Minibinder variants against bacterial ribosome-recycling factor

The starting design was a 66-residue helical minibinder, modelled with its second and third helices against bacterial ribosome-recycling factor. All structures and binding outcomes described here were computed predictions, and none was measured.

Target sequence: MNNIISECESKMKKGVESFKKELSKIRGGSVSKAMFDDIRVEYYGAPVPLNQVCNINMNEDSSVIISPYDENSIDDIVKGIQKSDLGFNPSVDKSVIIINVPPLTQERRAELVKFLGKQTENYRVSLRNIRKESNEGIKKLHKSKEITEDESKNGQSQIQELTDKYIATINSESASKEEEITKI

Starting binder sequence: SFFIRRKMRELRRFYRREKRKGKLTKEVFDREFKRLILLILAVATEADTELVQEFTKLFVRLRKRI

On binder helix 2, D30, F33, K34, L38 and L41 lay along the target's Y43 to P49, a stretch of strand and loop. From helix 3, V52, Q53 and T56 met the target's short helical segment at N51 to V53, while K57 and V60 rested on its loop residue Y69. The binder's F59 and R63 reached back to target Y44, which thus sat against both helices.

1. The variant with L41→Q and K57→R came out about level with the starting design. Binder residue 41 traded packing on target V48 and P49 for a hydrogen bond to Q52, and the arginine lay on Y69 as the lysine had. Elsewhere, binder Q53 lost its backbone hydrogen bond to target Q52, and binder E46 came near the similarly charged target D37. Gains and losses may have cancelled. Neither substitution was kept.

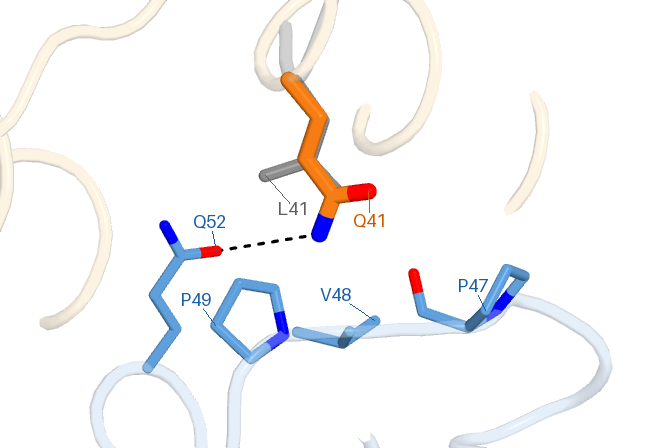
L41→Q beside target P47, V48, P49 and Q52, with the old side chain gray, the new one orange and target residues blue. Throughout, dashed lines are the polar contacts of just the one model drawn; only those that persist from model to model count as bonds in the text.

2. K57→D with R63→K was strongly disfavored by the calculation, which could not place the binder reliably. The original side chains had lain on target Y69 and Y44, respectively. Aspartate is short and reverses the charge, while lysine lacks arginine's flat guanidinium group, so either could have weakened packing on a tyrosine.

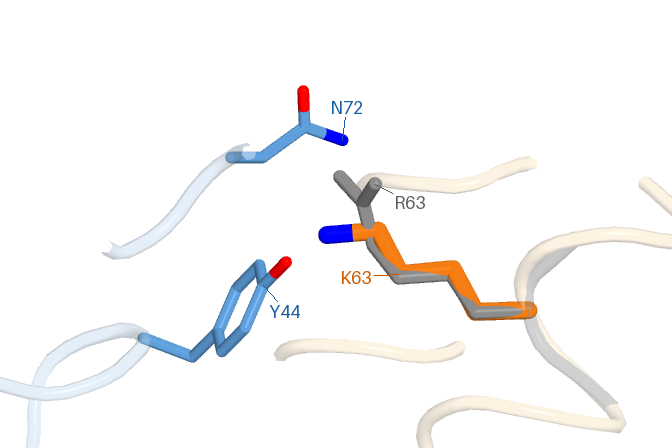
R63→K near target Y44 and N72, with the variant overlaid on the earlier design's pose.

3. The calculation disfavored K34→R together with L41→R and gave no dependable binding pose. Binder K34 had touched target G45 and hydrogen-bonded to its backbone, and L41 had covered V48 and P49. A charged group may have suited that nonpolar patch poorly, though the two arginines were not tested separately.

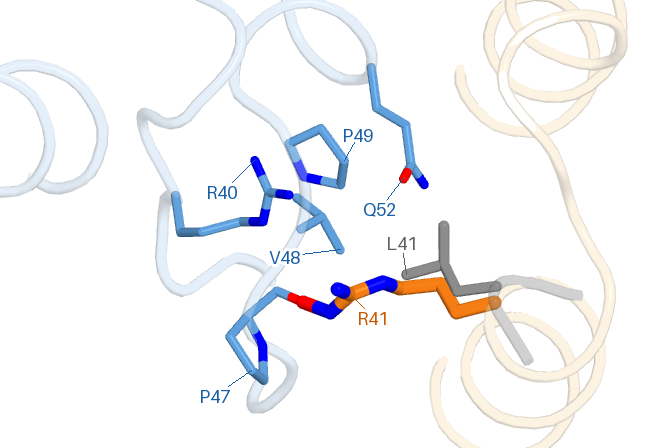
L41→R with target R40, P47, V48, P49 and Q52.

4. F33→D plus R63→E was heavily disfavored, and the binder's position became uncertain. F33 had packed against target Y43 and Y44, and R63 against Y44. Carboxylates are poor replacements for broad, flat groups beside aromatic rings, and the glutamate may also have been repelled by target D70.

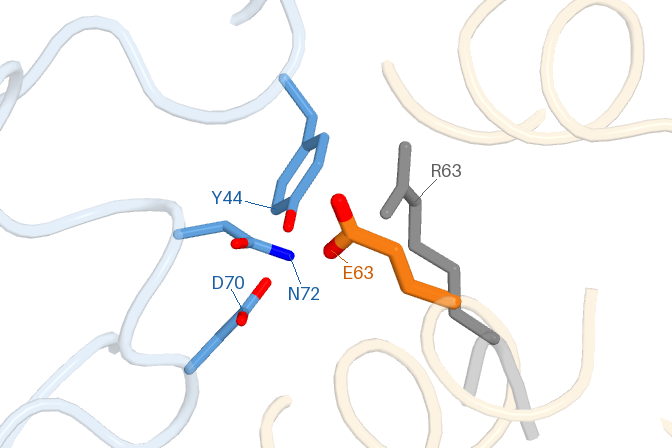
R63→E near target Y44, D70 and N72, with the variant set on the earlier design's pose.

5. Q53→R was neither favored nor disfavored. Like the glutamine, the binder's arginine hydrogen-bonded to target Q52 and the backbone of N51. It added hydrogen bonds to N55, Y69 and the backbone of C54, but stopped packing on Y69. Surface hydrogen bonds compete with water, which may explain why they brought no advantage. Q53 stayed.

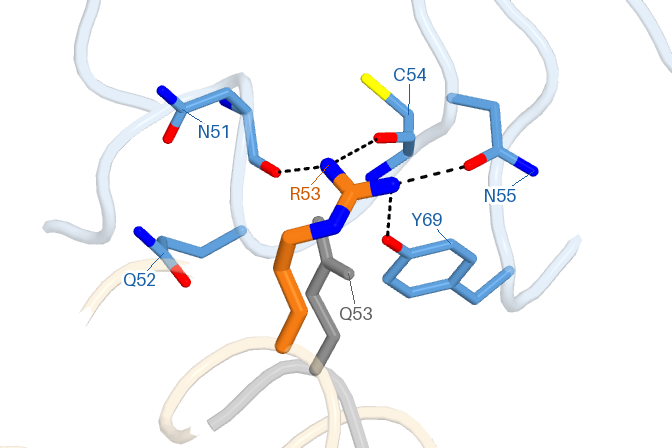
Q53→R among target N51, Q52, C54, N55 and Y69.

6. Combining L41→I with F59→D was disfavored by a wide margin, leaving no trustworthy pose. Binder L41 had sat on target V48 and P49, and F59 on Y44. Isoleucine preserved the hydrophobic character, so replacing an aromatic ring with a charge seemed the likelier cause, although this pair could not establish that.

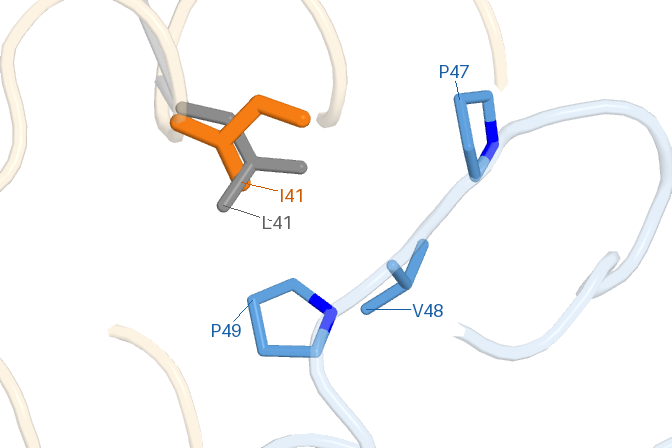
L41→I by target P47, V48 and P49, with the variant superposed on the earlier design's pose.

7. On its own, T49→I was sharply disfavored by the calculation, and no convincing complex emerged. Binder T49, on helix 3, had only grazed target N51 and Q52. So little contact did not account for so large an effect.

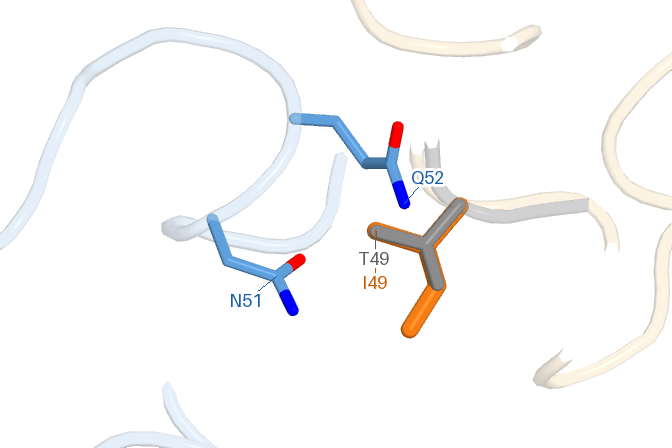
T49→I near target N51 and Q52, with the variant placed on the earlier design's pose.

8. L38→G was disfavored. The binder's leucine had packed on target A46, whereas the glycine made no lasting contact. Removing the side chain probably uncovered a small hydrophobic patch, and glycine's flexibility may also have loosened helix 2.

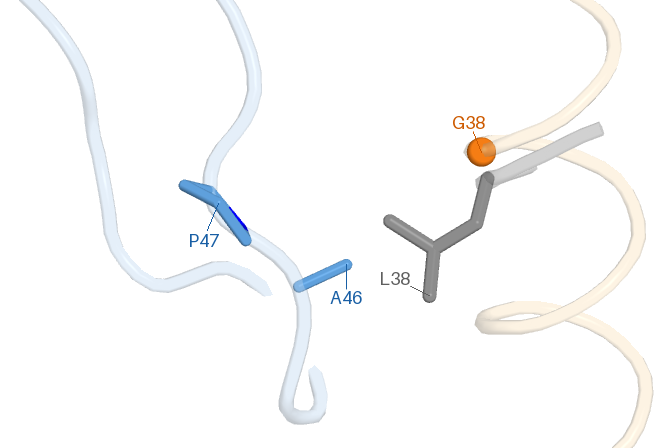
L38→G opposite target A46 and P47.

9. The calculation also disfavored I37→L. Binder I37 had brushed target A46 and V48, and leucine touched these and Y43 just as lightly. The larger changes fell on its neighbors: K34 gained packing on target Y44 but lost its hydrogen bond to the G45 backbone, L38 left A46, and L41 left P49. The different branching apparently shifted how helix 2 sat.

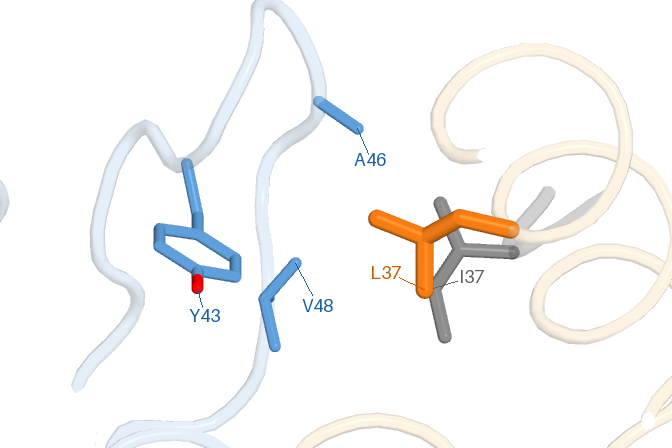
I37→L facing target Y43, A46 and V48.

10. T56→I was favored by the calculation and became the best design so far. Binder T56 had packed among target Y43, V53 and Y69, with a hydrogen bond to the Q52 backbone. Isoleucine gave up that bond and packed on Y43 and Q52. Binder Q53 gained a hydrogen bond to Y69 and F59 reached Y43, while K34 lost its bond to G45 and V60 left Y69. A larger nonpolar side chain plausibly suited this tyrosine-lined spot better than a hydroxyl did.

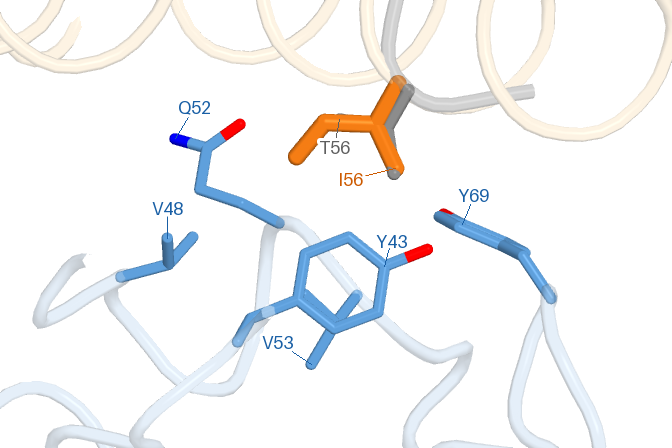
T56→I amid target Y43, V48, Q52, V53 and Y69.

11. Built on the I56 design, K34→A with K57→Q was strongly disfavored and yielded no reliable pose. The binder's lysines had rested on target G45 and Y69, respectively. Both replacements shortened a side chain and removed a positive charge, and their individual costs could not be separated.

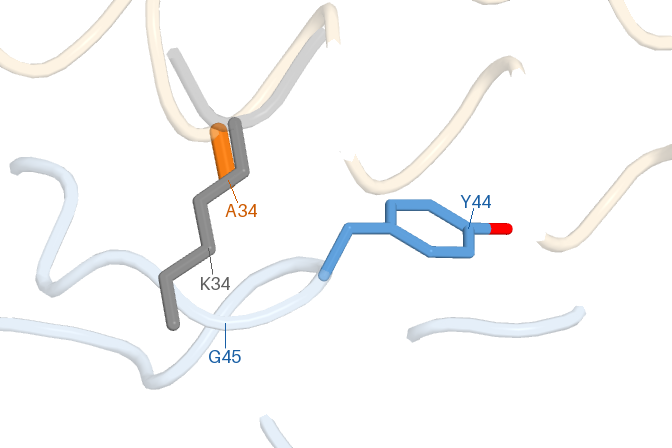
K34→A next to target Y44 and G45.

12. L41→Q, made alone on the I56 design, was favored and carried forward. The binder's leucine had by now been packing only on target V48, and glutamine exchanged this for a hydrogen bond to Q52. A neutral amide seemed to suit this boundary between nonpolar and polar surface. The same bond had formed in variant 1 without benefit, so the difference presumably lay in having I56, keeping K57, or both.

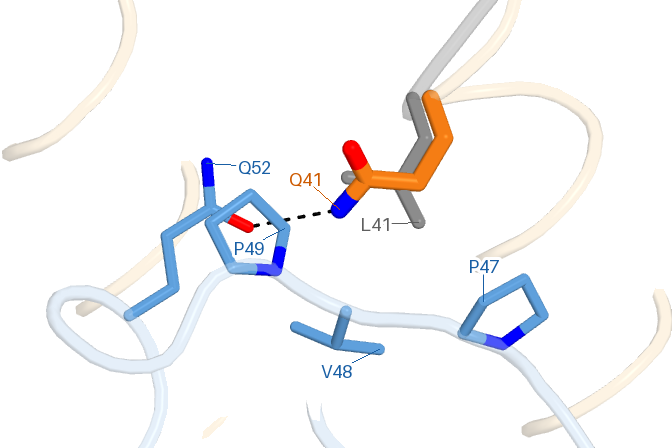
L41→Q alongside target P47, V48, P49 and Q52.

13. Against the design carrying Q41 and I56, F33→N with Q41→V was heavily disfavored. Binder N33 kept no stable hold on the target, where phenylalanine had packed on Y43 and Y44. Valine touched A46 and V48 but could not hydrogen-bond to Q52. Binder D30, K34 and I37 made new contacts with these tyrosines, while R63 left Y44. The rearrangement evidently did not make up for losing the ring, the amide or both.

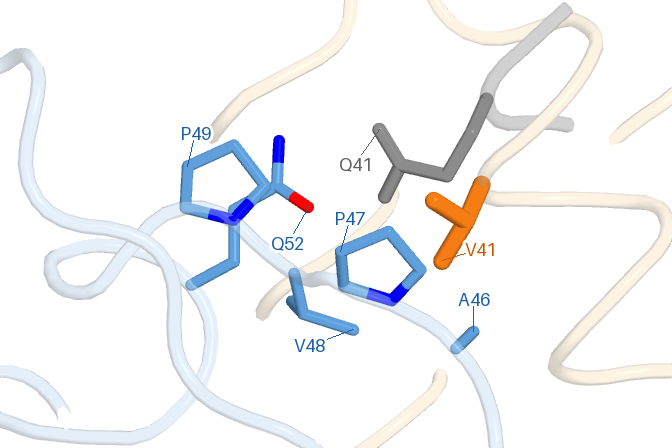
Q41→V with target A46, P47, V48, P49 and Q52.

14. The pair K57→R and F59→M was disfavored by the calculation. Binder R57 still packed on target Y69 and added a hydrogen bond to it, and M59 touched Y43 as well as the Y44 that phenylalanine had covered. These contacts did not explain the decline. A flexible methionine may have been a poorer partner for Y44 than a rigid ring, but the arginine could also have contributed.

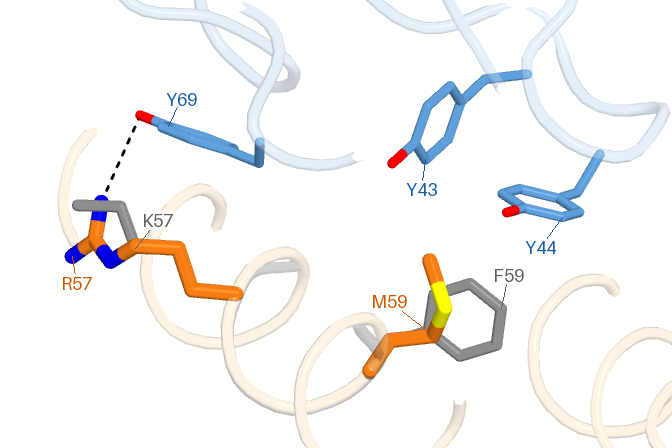
F59→M and K57→R against target Y43, Y44 and Y69.

15. R63→M alone was very strongly disfavored. The binder's arginine had lain on target Y44, but methionine found no consistent contact. Helix 2 also resettled: D30, K34 and I37 made new contacts with Y44, while K34 left G45 and L38 left A46. A long nonpolar chain was thus insufficient, suggesting that the guanidinium group mattered beside Y44 and the acidic D70.

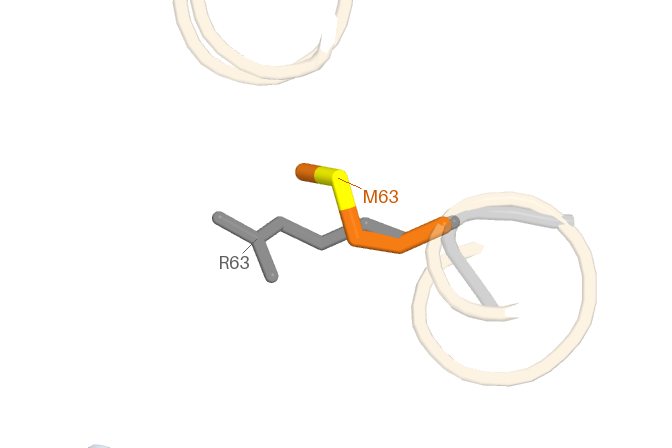
R63→M with the old binder overlaid on the new pose and no target residue near enough to draw.

16. The calculation went strongly against L38→T with K57→E and could not settle on a pose. Binder L38 had covered target A46, and K57 had lain on Y69. Threonine offers less hydrophobic reach, and glutamate brought a negative charge toward the loop carrying target D70. Either or both may have been responsible.

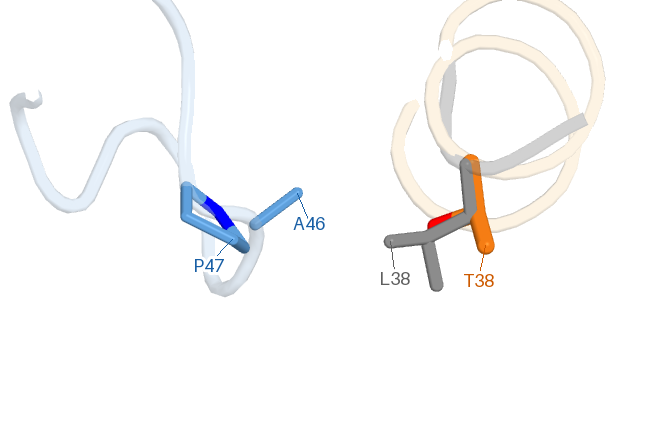
L38→T near target A46 and P47, with the variant mapped onto the earlier design's pose.

17. F59→A was disfavored by a large margin, with the binder no longer dependably placed. Alanine's methyl group could hardly replace the ring that had packed on target Y44. This single substitution pointed to a need for bulk at binder position 59, consistent with the result of the variant containing aspartate there.

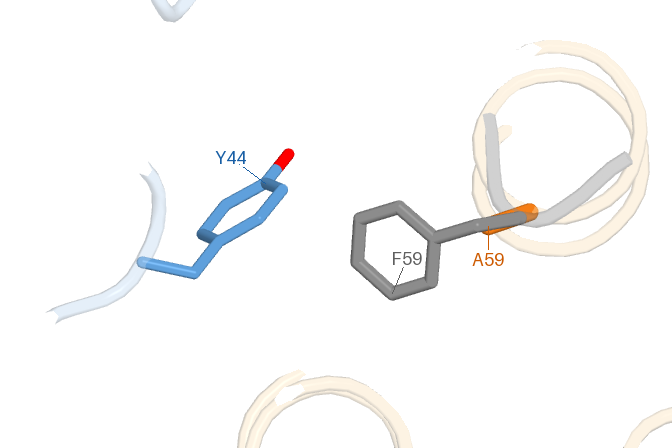
F59→A opposite target Y44.

18. D30→E together with T49→I was favored by the calculation, and both were kept. Binder E30, longer than the aspartate, retained packing on target Y44 and added a hydrogen bond to it. I49 packed on N51, which threonine had hardly reached. Binder R63 formed a salt bridge with target D70, Q41 gained packing on V48, and K34 moved from G45 to Y44. Binder I56 left target Q52, and binder E46 drew away from the like charge of target D37. Since T49→I had been strongly disfavored in variant 7, its effect probably depended on E30, Q41 or I56. Neither substitution could be credited alone.

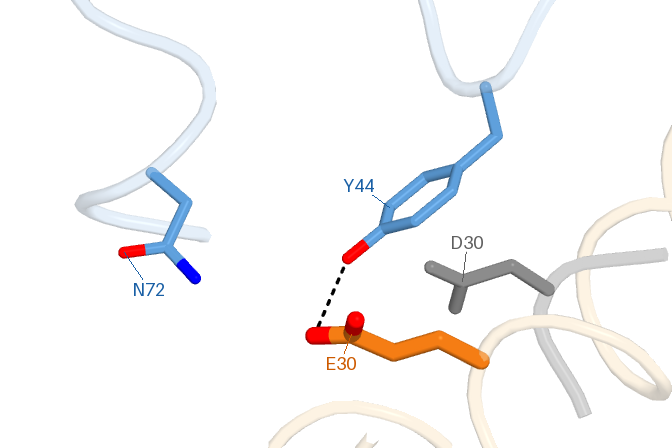
D30→E beside target Y44 and N72.

Variant 18 was the best design overall, carrying D30→E, L41→Q, T49→I and T56→I. The calculation favored it greatly over the starting design and modelled its interface with confidence.

Final binder sequence: SFFIRRKMRELRRFYRREKRKGKLTKEVFEREFKRLILLIQAVATEADIELVQEFIKLFVRLRKRI

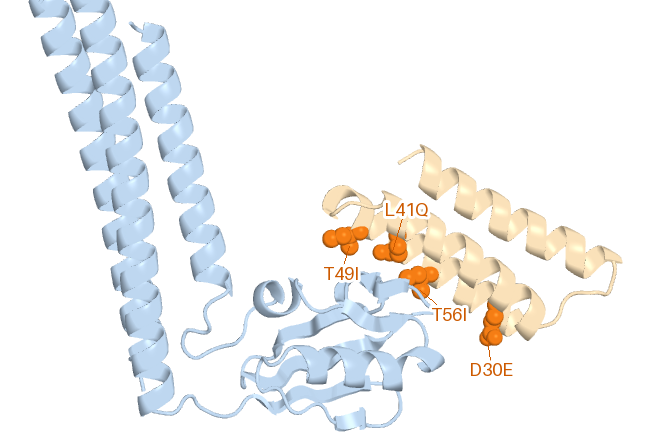
The whole final complex, with the target pale blue, the binder pale orange and the side chains changed from the start as orange spheres.

The predictions favored a binder that enclosed the target's Y43 and Y44 and also covered Y69. Around Y44, that meant phenylalanine at binder position 59 and arginine at 63, which ended up hydrogen-bonded to Y44 and paired with D70. F33 and K34 completed this cluster, though they were changed only in pairs. Isoleucine was preferred to threonine at 56, between target Y43 and Y69, and leucine to glycine at 38, over A46. Polar groups fitted at the margins: glutamine at 41, in the I56 design, reached target Q52, and glutamine or arginine served equally at 53. E30 and I49 were favored only as a pair in the improved design.

The predictions argued against shrinking binder F59 or L38, making position 63 nonpolar, or swapping I37 for leucine. Every variant that removed the positive charge at 57, or put an acid at 33, 59 or 63, was strongly disfavored, although each carried a second substitution. Extra hydrogen bonds alone did not reliably improve predicted binding, and the best design kept its large side chains against the target's tyrosines.